User: The target is a bacterial thioesterase, possibly one domain of the full protein, and the binder is an antibody Fv.

Target: MWKTQITPRFSETDAKGHINNNVVPVWFAAGREAIFRLFSPDMDFTRVDLIVARIEVDFKAEIHCRTDVEVRTFIRKLGNSSVQIGHELWQDQHKVAEGTAIMVHFDYQTKQSSPLPDGIRSALQQHLLESTESNAQQQGHPDQDIKAEGLSHQLS

Starting design: VH: QVQLVQSGAEVKKPGSSVKVSCKASGGTLSNSFIHWVRQAPGQGLEWMGIINVSAGLTYYNQRFKGRVTITADESTSTAYMELSSLRSEDTAVYYCAREYVTGSYSYYMDVWGQGTLVTVSS VL: DIVMTQTPLSLSVTPGQPASISCRSSQSFNNSYEPPRIHWYLQKPGQSPQLLIYELSNRFSGVPDRFSGSGSGTDFTLKISRVEAEDVGVYYCMQEGRFGYTFGQGTKLEIK

This is the structural model for those sequences.
């Protein structure tokens, strides 16, 4: 599990004085940087071997700008070519948001998803979260193929 | 076409307080952030604090040690900055500035008041 | 607190020549999820400050394309490709940061 500390900015508050919910997906994306670093150790994010296919966020409580937040990032499931990523957002010892991101390893020559490299798969497995309460729903299939035509439009 | 119109110049004695007003003309301050910035004679700009007008939430430059109070009244479209326990070093032009949200990603001080000279002298 | 240090503090330029103003922060602003929130303001003689550049490199509405902003890490630059008489004034960089907002000391630009 990766942990990322973020200090909210005052300008991220909404008209009710709480952090704008639209900021949370951006903070979760910052948490995924550690995963991108496995695929691109030189941090050259302009070469994209990963495509974000889906993002889901559930808001659990209001978020305040005065205290730090912690993004927790972990692996829920590994498919043949896909990574299901879990996120939690914590503030003042309470979970205030949670989410999921589905990323697909993509081969631009074939315009199709491609298998996770063995070394990367092994590194991701070290961050796999196991829970007996949540495993009943784990039969979702993040290995679903994503059509290459749609993916090429998303990358530019 | 919002304009920010500030109250007039003031002369104050050390130890007193000043309250500067900043009124929006041709618009409203709702859903705006108002900054207060001062400039001592011949000096640069110094950020003092900010208010989220609709929420009433404030954040202050700690350099002022609680001497600054920023408030707003949405019904009159007016923001206020009060500086207490005045010292000669507080002699400056005091500006208000609006931070405008242009979608989710852009925040900047796009409209400034004309400034209010506050002179602190014994 | 973040400190923003501008160099030079004063600049004298022949009309039509380029000018470059540097702004250095005490902390790095590089991250993968957003651009640095570094802004540039111009205060013309006898006027209130006005926005030139927001979020590192975006020109505010009505600002001529001879103005450009750039930088990364701790080092940020405002460039004027051809200085004109109307460009006279004091230029301020500003960071919008973690615990507030900080201006640089200002750079006075004059025409030779």
């Amino acid at each position: 599990m990766w942990k990322t500390q973020i200090t909210p900015r005052f300008s991220e508050t909404d008209a009710k004085g709480h952090i704008n919910n639209n900021v949370v997906p951006v903070w979760f994306a910052a948490g995924r940087e550690a995963i991108f670093r496995l695929f691109s150790p030189d941090m050259d994010f302009t070469r994209v071997d990963l495509i974000v296919a889906r993002i889901e966020v559930d808001f659990k409580a209001e978020i305040h700008c005065r205290t730090d937040v912690e993004v927790r990032t972990f692996i829920r499931k590994l498919g043949n070519s896909s990574v299901q990523i879990g996120h939690e957002l914590w503030q003042d010892q309470h979970k205030v948001a949670e989410g999921t991101a589905i990323m697909v390893h993509f081969d631009y020559q074939t315009k199709q998803s491609s298998p996770l490299p063995d070394g990367i798969r092994s590194a991701l497995q070290q961050h796999l979260l196991e829970s007996t309460e949540s495993n009943a729903q784990q039969q979702g299939h993040p290995d679903q193929d994503i059509k290459a035509e749609g993916l090429s439009h998303q990358l530019s | 076409q919002v304009q920010l119109v500030q109250s007039g110049a003031e002369v104050k004695k050390p130890g007193s307080s000043v309250k500067v007003s900043c009124k929006a003309s041709g618009g409203t301050l709702s859903n705006s952030f108002i900054h207060w910035v001062r400039q001592a004679p011949g000096q640069g700009l110094e950020w003092m604090g900010i208010i989220n007008v609709s929420a009433g939430l404030t954040y202050y430059n700690q350099r002022f040690k609680g001497r600054v109070t920023i408030t707003a009244d949405e019904s009159t479209s007016t923001a206020y900055m009060e500086l207490s326990s005045l010292r000669s070093e507080d002699t400056a032009v005091y500006y208000c500035a609006r931070e405008y949200v242009t979608g989710s990603y852009s925040y900047y001080m796009d409209v400034w008041g004309q400034g209010t000279l506050v002179t602190v002298s014994s | 607190d973040i400190v923003m240090t501008q160099t030079p503090l004063s600049l004298s330029v022949t009309p039509g020549q380029p000018a470059s103003i540097s702004c250095r922060s005490s902390q790095s602003f590089n991250n993968s999820y957003e651009p640095p929130r570094i802004h540039w303001y111009l205060q013309k003689p006898g006027q209130s400050p006005q926005l030139l550049i927001y979020e590192l490199s975006n020109r505010f509405s009505g600002v001529p394309d001879r103005f450009s902003g750039s930088g990364s890490g701790t080092d940020f630059t405002l460039k004027i490709s051809r200085v004109e008489a109307e460009d006279v004034g004091v230029y301020y960089c500003m960071q919008e940061g973690r615990f507030g907002y900080t201006f640089g000391q200002g750079t006075k630009l004059e025409i030779k």

What is the site like?

Model: It centres on a stretch of loop and helix from target Thr7 to Gly17, where aromatic Phe10 sits among polar and charged neighbours. I prefix binder residues with H: or L: for the heavy or light chain and leave target residues bare, numbering each chain sequentially. All structures and binding effects here are computed estimates, unconfirmed by experiment.

User: If the first trial swaps in H:N52I, does the binder hold the target any differently?

Model: Yes, it is predicted to hold less well. In CDR-H2, H:Asn52 rests against Phe10 and hydrogen-bonds to Thr13 and the Asp14 backbone. The variant cannot be placed reliably, but isoleucine's side chain cannot make those bonds, which probably explains the loss.

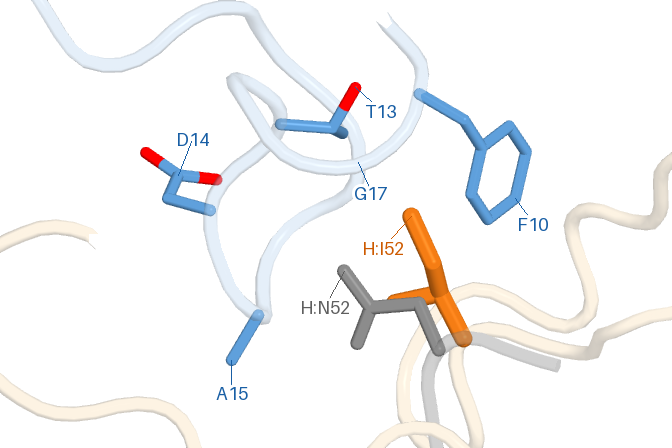
H:N52I beside target Phe10, Thr13 and Asp14, with the old side chain gray, the new one orange and target residues blue. In every panel, a dashed line is a polar contact in that particular model; only those that persist from model to model count as bonds in the text.

User: Does H:T58I make the binder stick better?

Model: No, predicted binding stays roughly where it was. Threonine and isoleucine both merely graze Phe10 from this CDR-H2 position. Added contacts from H:Ala55 to Ala15 and L:Glu96 to Arg9 bring no clear benefit, so the replacement is dropped.

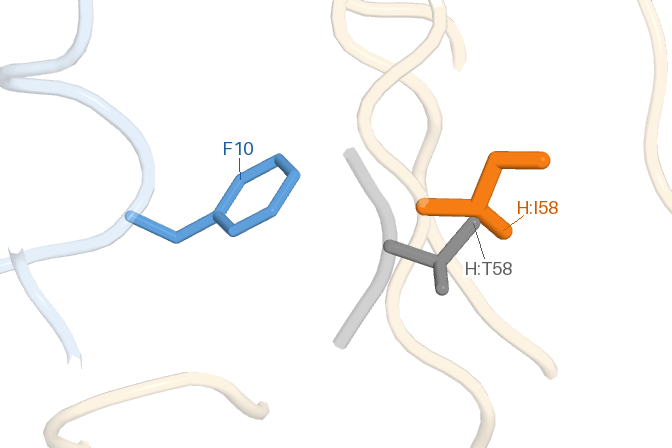
H:T58I beside target Phe10.

User: Does L:E96S bind less well than the current lead?

Model: Yes, less well in the predictions. L:Glu96 in CDR-L3 hydrogen-bonds to Ser11. Serine may be too short to reach, though the variant has no dependable pose to confirm that.

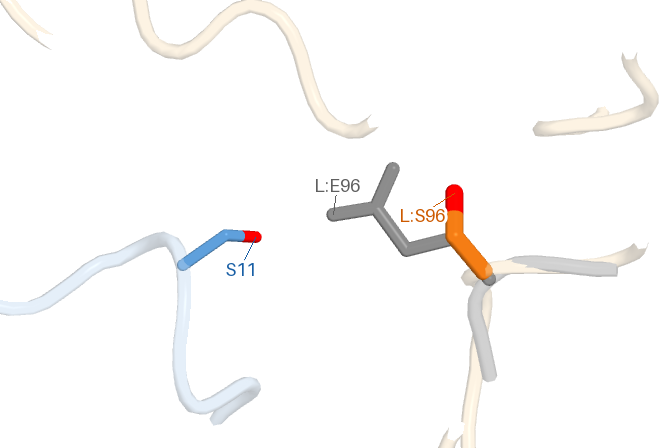
L:E96S laid onto the earlier design's pose, beside target Ser11.

User: True or false: H:I50L with H:N52Y would boost affinity.

Model: False; predicted affinity drops sharply. Both original CDR-H2 residues lie against Phe10, and H:Asn52 also bonds to Thr13 and Asp14. A bulky tyrosine might disrupt that arrangement, but the pose is uncertain and this trial cannot separate the replacements.

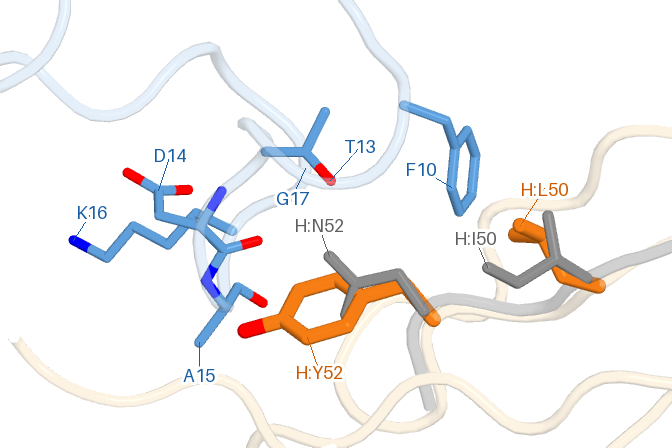
H:I50L and H:N52Y laid onto the earlier design's pose, near target Phe10, Thr13 and Asp14.

User: Does H:I50L alone hold on more tightly?

Model: Seemingly not; its modelled grip loosens. No reliable pose emerges, but leucine is similarly hydrophobic and differently branched, so shape probably matters against Phe10. The pair fared worse still, suggesting that H:N52Y added its own harm. The starting design remains the current lead.

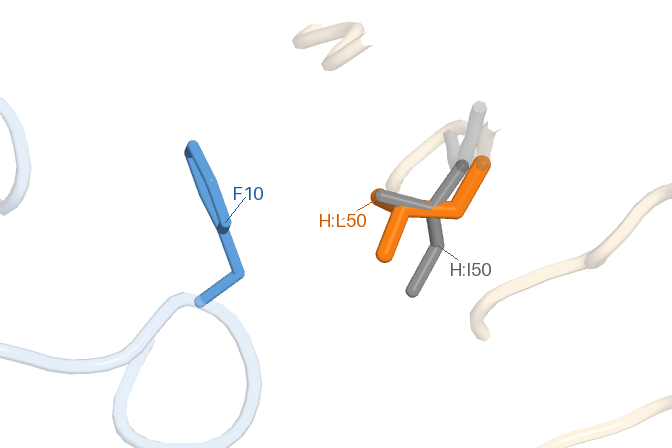
H:I50L beside target Phe10.

User: If we swap in L:E34H and L:P36N, does the hold change?

Model: Yes, it is predicted to hold better, and both replacements enter the current lead. In CDR-L1, L:Glu34 formed a salt bridge with Arg9 but sat near negatively charged Glu12. Histidine only brushes Ile6 and Trp27, while position L:36 has no steady contact before or after.

The pose shifts: H:Glu99 now hydrogen-bonds to Ser11, and H:Tyr107 settles against Arg9 and Glu12. L:Arg37 and L:Glu96 lose their bonds to Ser11, and L:Ser32 its bond to Glu33. Relieving charge repulsion may help, as may freeing the loop from proline, but neither replacement is isolated.

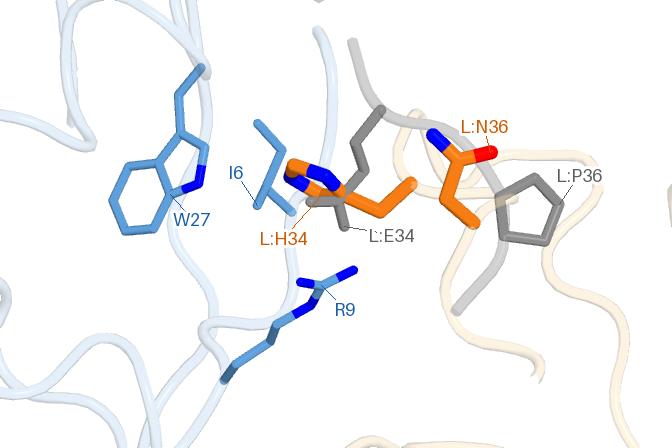
L:E34H and L:P36N with target Ile6, Arg9 and Trp27, the old binder laid onto the new pose.

User: In your view, does H:F33T with H:L57G improve binding?

Model: No, it makes predicted binding worse. H:Phe33 in CDR-H1 lay against Phe10 and Ser11, and H:Leu57 in CDR-H2 against Phe10 and Gly17. Threonine and glycine only skim the target, and neighbouring contacts with Asp14, Ala15 and Lys16 disappear. Together they probably remove too much hydrophobic cover from Phe10.

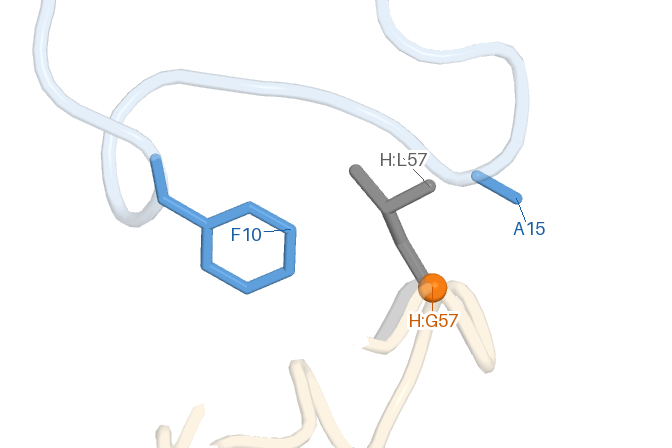
H:L57G beside target Phe10 and Ala15, the old binder laid onto the new pose.

User: Does H:Y105A bind less well than the current lead?

Model: No, it is expected to bind about as well. This CDR-H3 tyrosine only grazes Arg9, and alanine makes no steady contact. H:Tyr107 also loses its packing on Arg9, Ser11 and Glu12, which suggests that packing is dispensable here. The lead is unchanged.

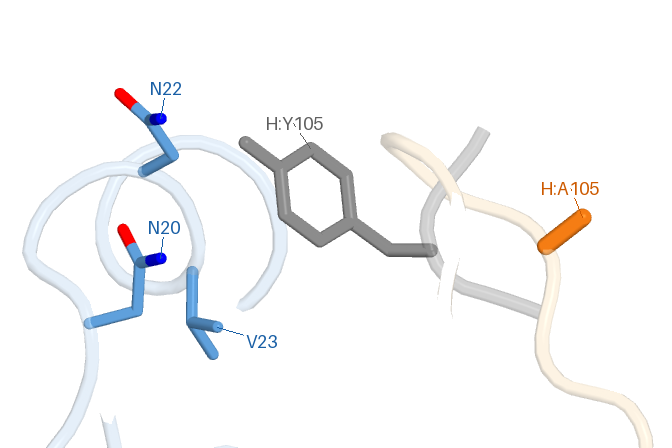
H:Y105A with target Asn20, Asn22 and Val23.

User: True or false: H:N52K with L:E96R would raise affinity.

Model: False; computed affinity falls steeply. In the current lead, L:Glu96 forms a salt bridge with Arg9, so arginine could turn attraction into repulsion. Lysine may also fit poorly where H:Asn52 bonds to Thr13 and Asp14. Without a trustworthy pose, both explanations are tentative.

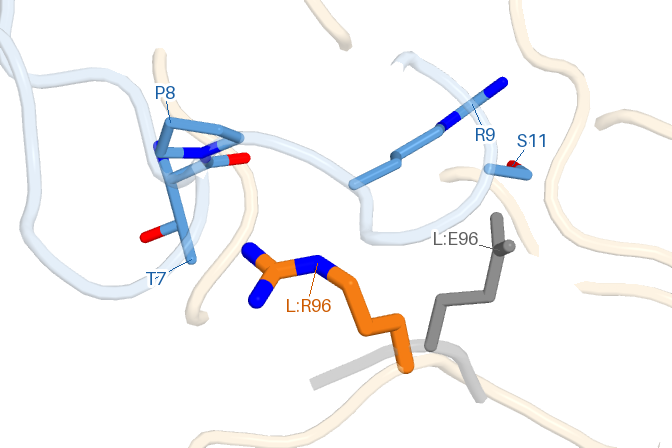
L:E96R laid onto the earlier design's pose, near target Arg9 and Ser11.

User: Does H:N52Q with L:N36W hold on more tightly?

Model: Seemingly not; its predicted grip weakens. Glutamine keeps the Asp14 backbone bond but loses the Thr13 bond and Phe10 packing, although H:Leu57 gains contact with Thr13. L:Trp36, like the asparagine before it, makes no lasting contact. Glutamine's extra length is a plausible cause, but an indirect effect of tryptophan remains possible.

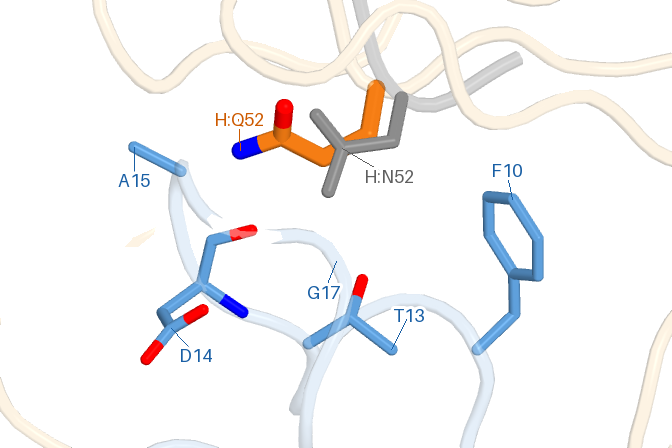
H:N52Q beside target Phe10, Thr13 and Asp14.

User: If we swap in H:S54M and H:A55F, does the binder hold any differently?

Model: Yes, its modelled hold is far weaker. These small CDR-H2 residues sit against Ala15 and Lys16, respectively. Larger side chains may crowd that target loop, though the variant cannot be placed with confidence and either replacement could be responsible.

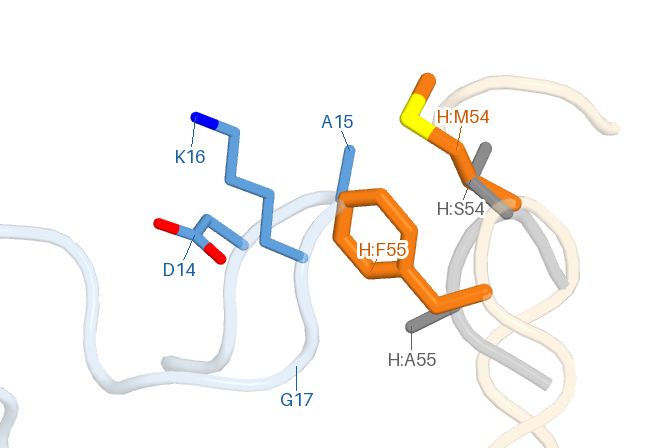
H:S54M and H:A55F laid onto the earlier design's pose, beside target Ala15 and Lys16.

User: Would H:F33H with H:N52S make it stick better?

Model: No, predicted binding becomes much worse. Both new residues touch Phe10 in a shifted pose, and histidine takes over the Thr13 bond, but the pair no longer contacts Ser11 or the Asp14 backbone. Elsewhere, H:Ala55 leaves Lys16 and L:Arg37 loses its bond to the Thr7 backbone. New contacts from H:Tyr105 to Val23 and L:Ser32 to Glu33 apparently cannot compensate.

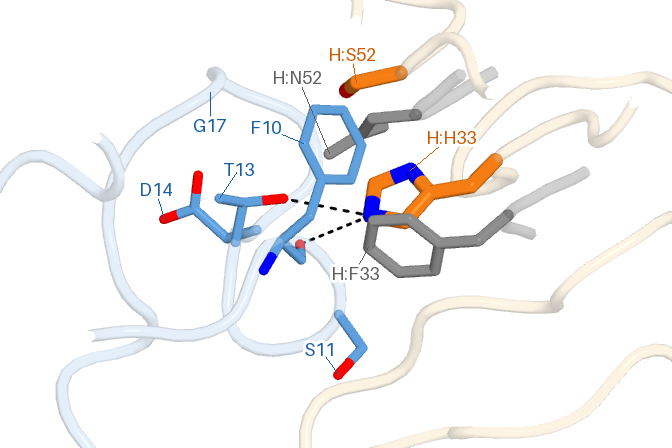
H:F33H and H:N52S beside target Phe10, Ser11, Thr13 and Asp14.

User: Does H:Y105F bind less well than the current lead?

Model: No, about as well by prediction, and it is not kept. Without its hydroxyl, the ring goes from grazing Arg9 to resting on the helical residues Asn22, Val23 and Val26, while H:Leu57 loses contact with Gly17. Valines suit a nonpolar ring, yet no net gain appears.

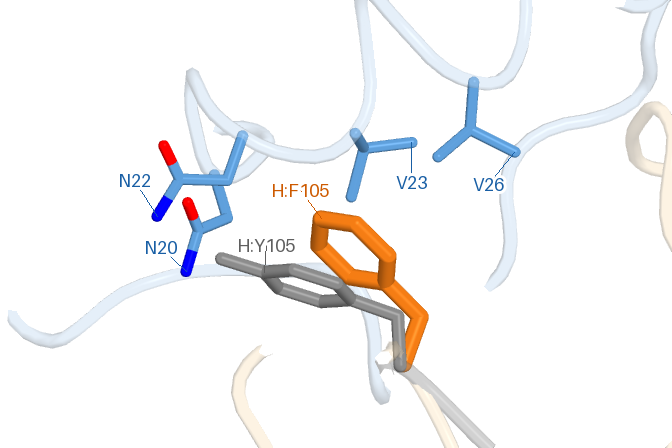
H:Y105F beside target Asn22, Val23 and Val26.

User: True or false: L:Y33H would boost affinity.

Model: False; predicted affinity stays level. This CDR-L1 tyrosine touches Thr4 and Ala30. The smaller histidine keeps only Thr4, and H:Tyr107 loses contact with Ser11. Those losses seem to cost little, and the lead retains tyrosine.

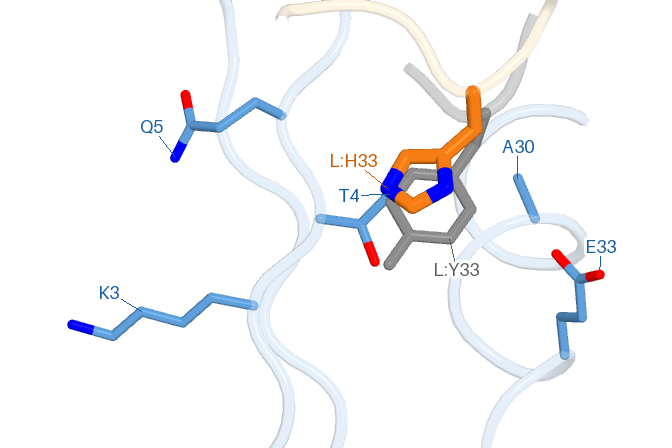
L:Y33H near target Thr4, Ala30 and Glu33.

User: Does H:F33H with H:I50Y hold on more tightly?

Model: Seemingly not; its computed grip loosens greatly. Both original residues press against Phe10. A more polar ring at H:33 and a bulkier residue at H:50 could spoil that fit, but there is no reliable pose to show how.

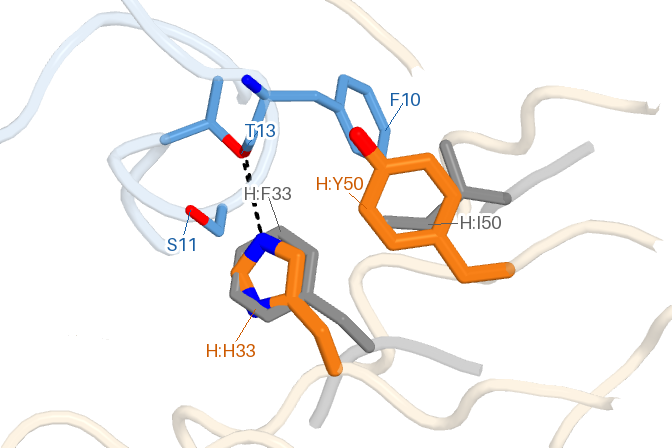
H:F33H and H:I50Y beside target Phe10, Ser11 and Thr13.

User: If we swap in L:P35L, does the hold change?

Model: Yes, it is predicted to hold better, and this becomes the current lead. Neither proline nor leucine steadily touches the target, but their CDR-L1 neighbours gain hydrogen bonds: L:Ser32 to Glu33, through both backbone and side chain, and L:Tyr33 to Glu12. Contacts from H:Ala55 to Lys16 and H:Tyr59 to Phe10 are lost. Proline restricts the backbone, so replacing it may let the loop settle more favorably.

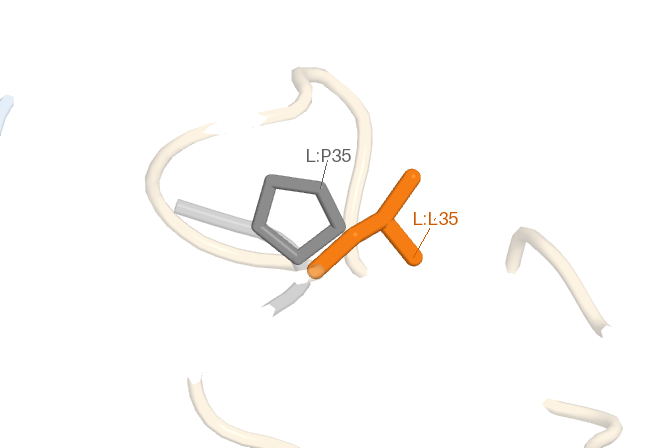
L:P35L, with no target residue close enough to be drawn.

User: Does H:V101Y make the binder stick better?

Model: No, modelled binding stays about the same, so it is not adopted. In CDR-H3, valine brushes Ser11, whereas tyrosine brushes Asn20. H:Tyr105 trades a hydrogen bond to Asn22 for packing against Val26, possibly an even exchange.

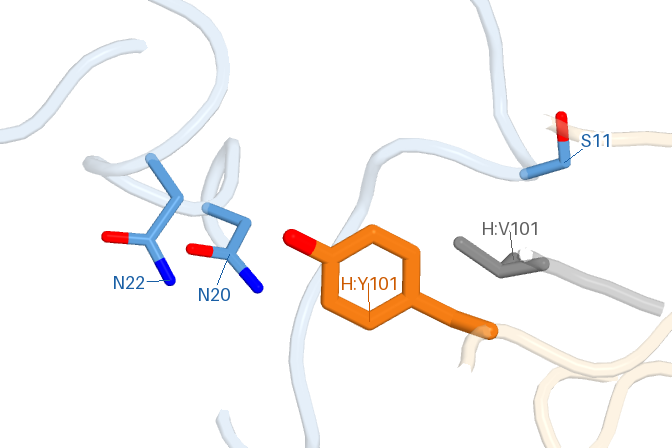
H:V101Y near target Ser11, Asn20 and Asn22.

User: Which design comes out best, and what does this target want?

Model: The best carries L:E34H, L:P35L and L:P36N. It is predicted to bind far better than the start, with moderate confidence in its modelled interface.

Final design: VH: QVQLVQSGAEVKKPGSSVKVSCKASGGTLSNSFIHWVRQAPGQGLEWMGIINVSAGLTYYNQRFKGRVTITADESTSTAYMELSSLRSEDTAVYYCAREYVTGSYSYYMDVWGQGTLVTVSS VL: DIVMTQTPLSLSVTPGQPASISCRSSQSFNNSYHLNRIHWYLQKPGQSPQLLIYELSNRFSGVPDRFSGSGSGTDFTLKISRVEAEDVGVYYCMQEGRFGYTFGQGTKLEIK

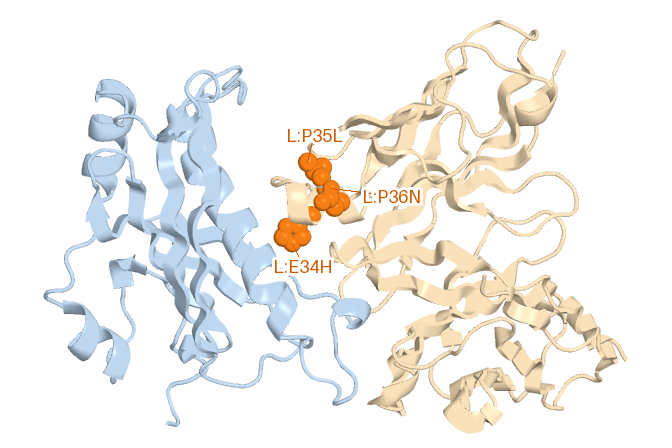
The whole final complex, with the target pale blue, the binder pale orange and the side chains of L:His34, L:Leu35 and L:Asn36 as orange spheres.

The predictions favor a closely fitted hydrophobic cradle for target Phe10, built from aromatic H:Phe33, beta-branched H:Ile50 and aliphatic H:Leu57. Beside it, they favor the short amide of H:Asn52, which reaches Thr13 and the Asp14 backbone. Every variant that replaced it fared worse, though most carried another replacement too. Small residues at H:54 and H:55 appear to suit the adjoining target loop.

On the light chain, they favor acidic L:Glu96 facing Arg9 and Ser11. L:Arg98 forms a salt bridge with Asp68, though it was never varied. The gains come from CDR-L1, with its glutamate and adjacent prolines replaced: in the final model, L:Ser32 bonds to Glu33, L:Tyr33 to Glu12 and Trp27, and L:His34 to the Thr7 backbone. H:101 and H:105 tolerate the replacements tried without benefiting.

The predictions argue against stripping or reshaping the Phe10 cradle, enlarging H:54 and H:55 together, and giving up the acid at L:96.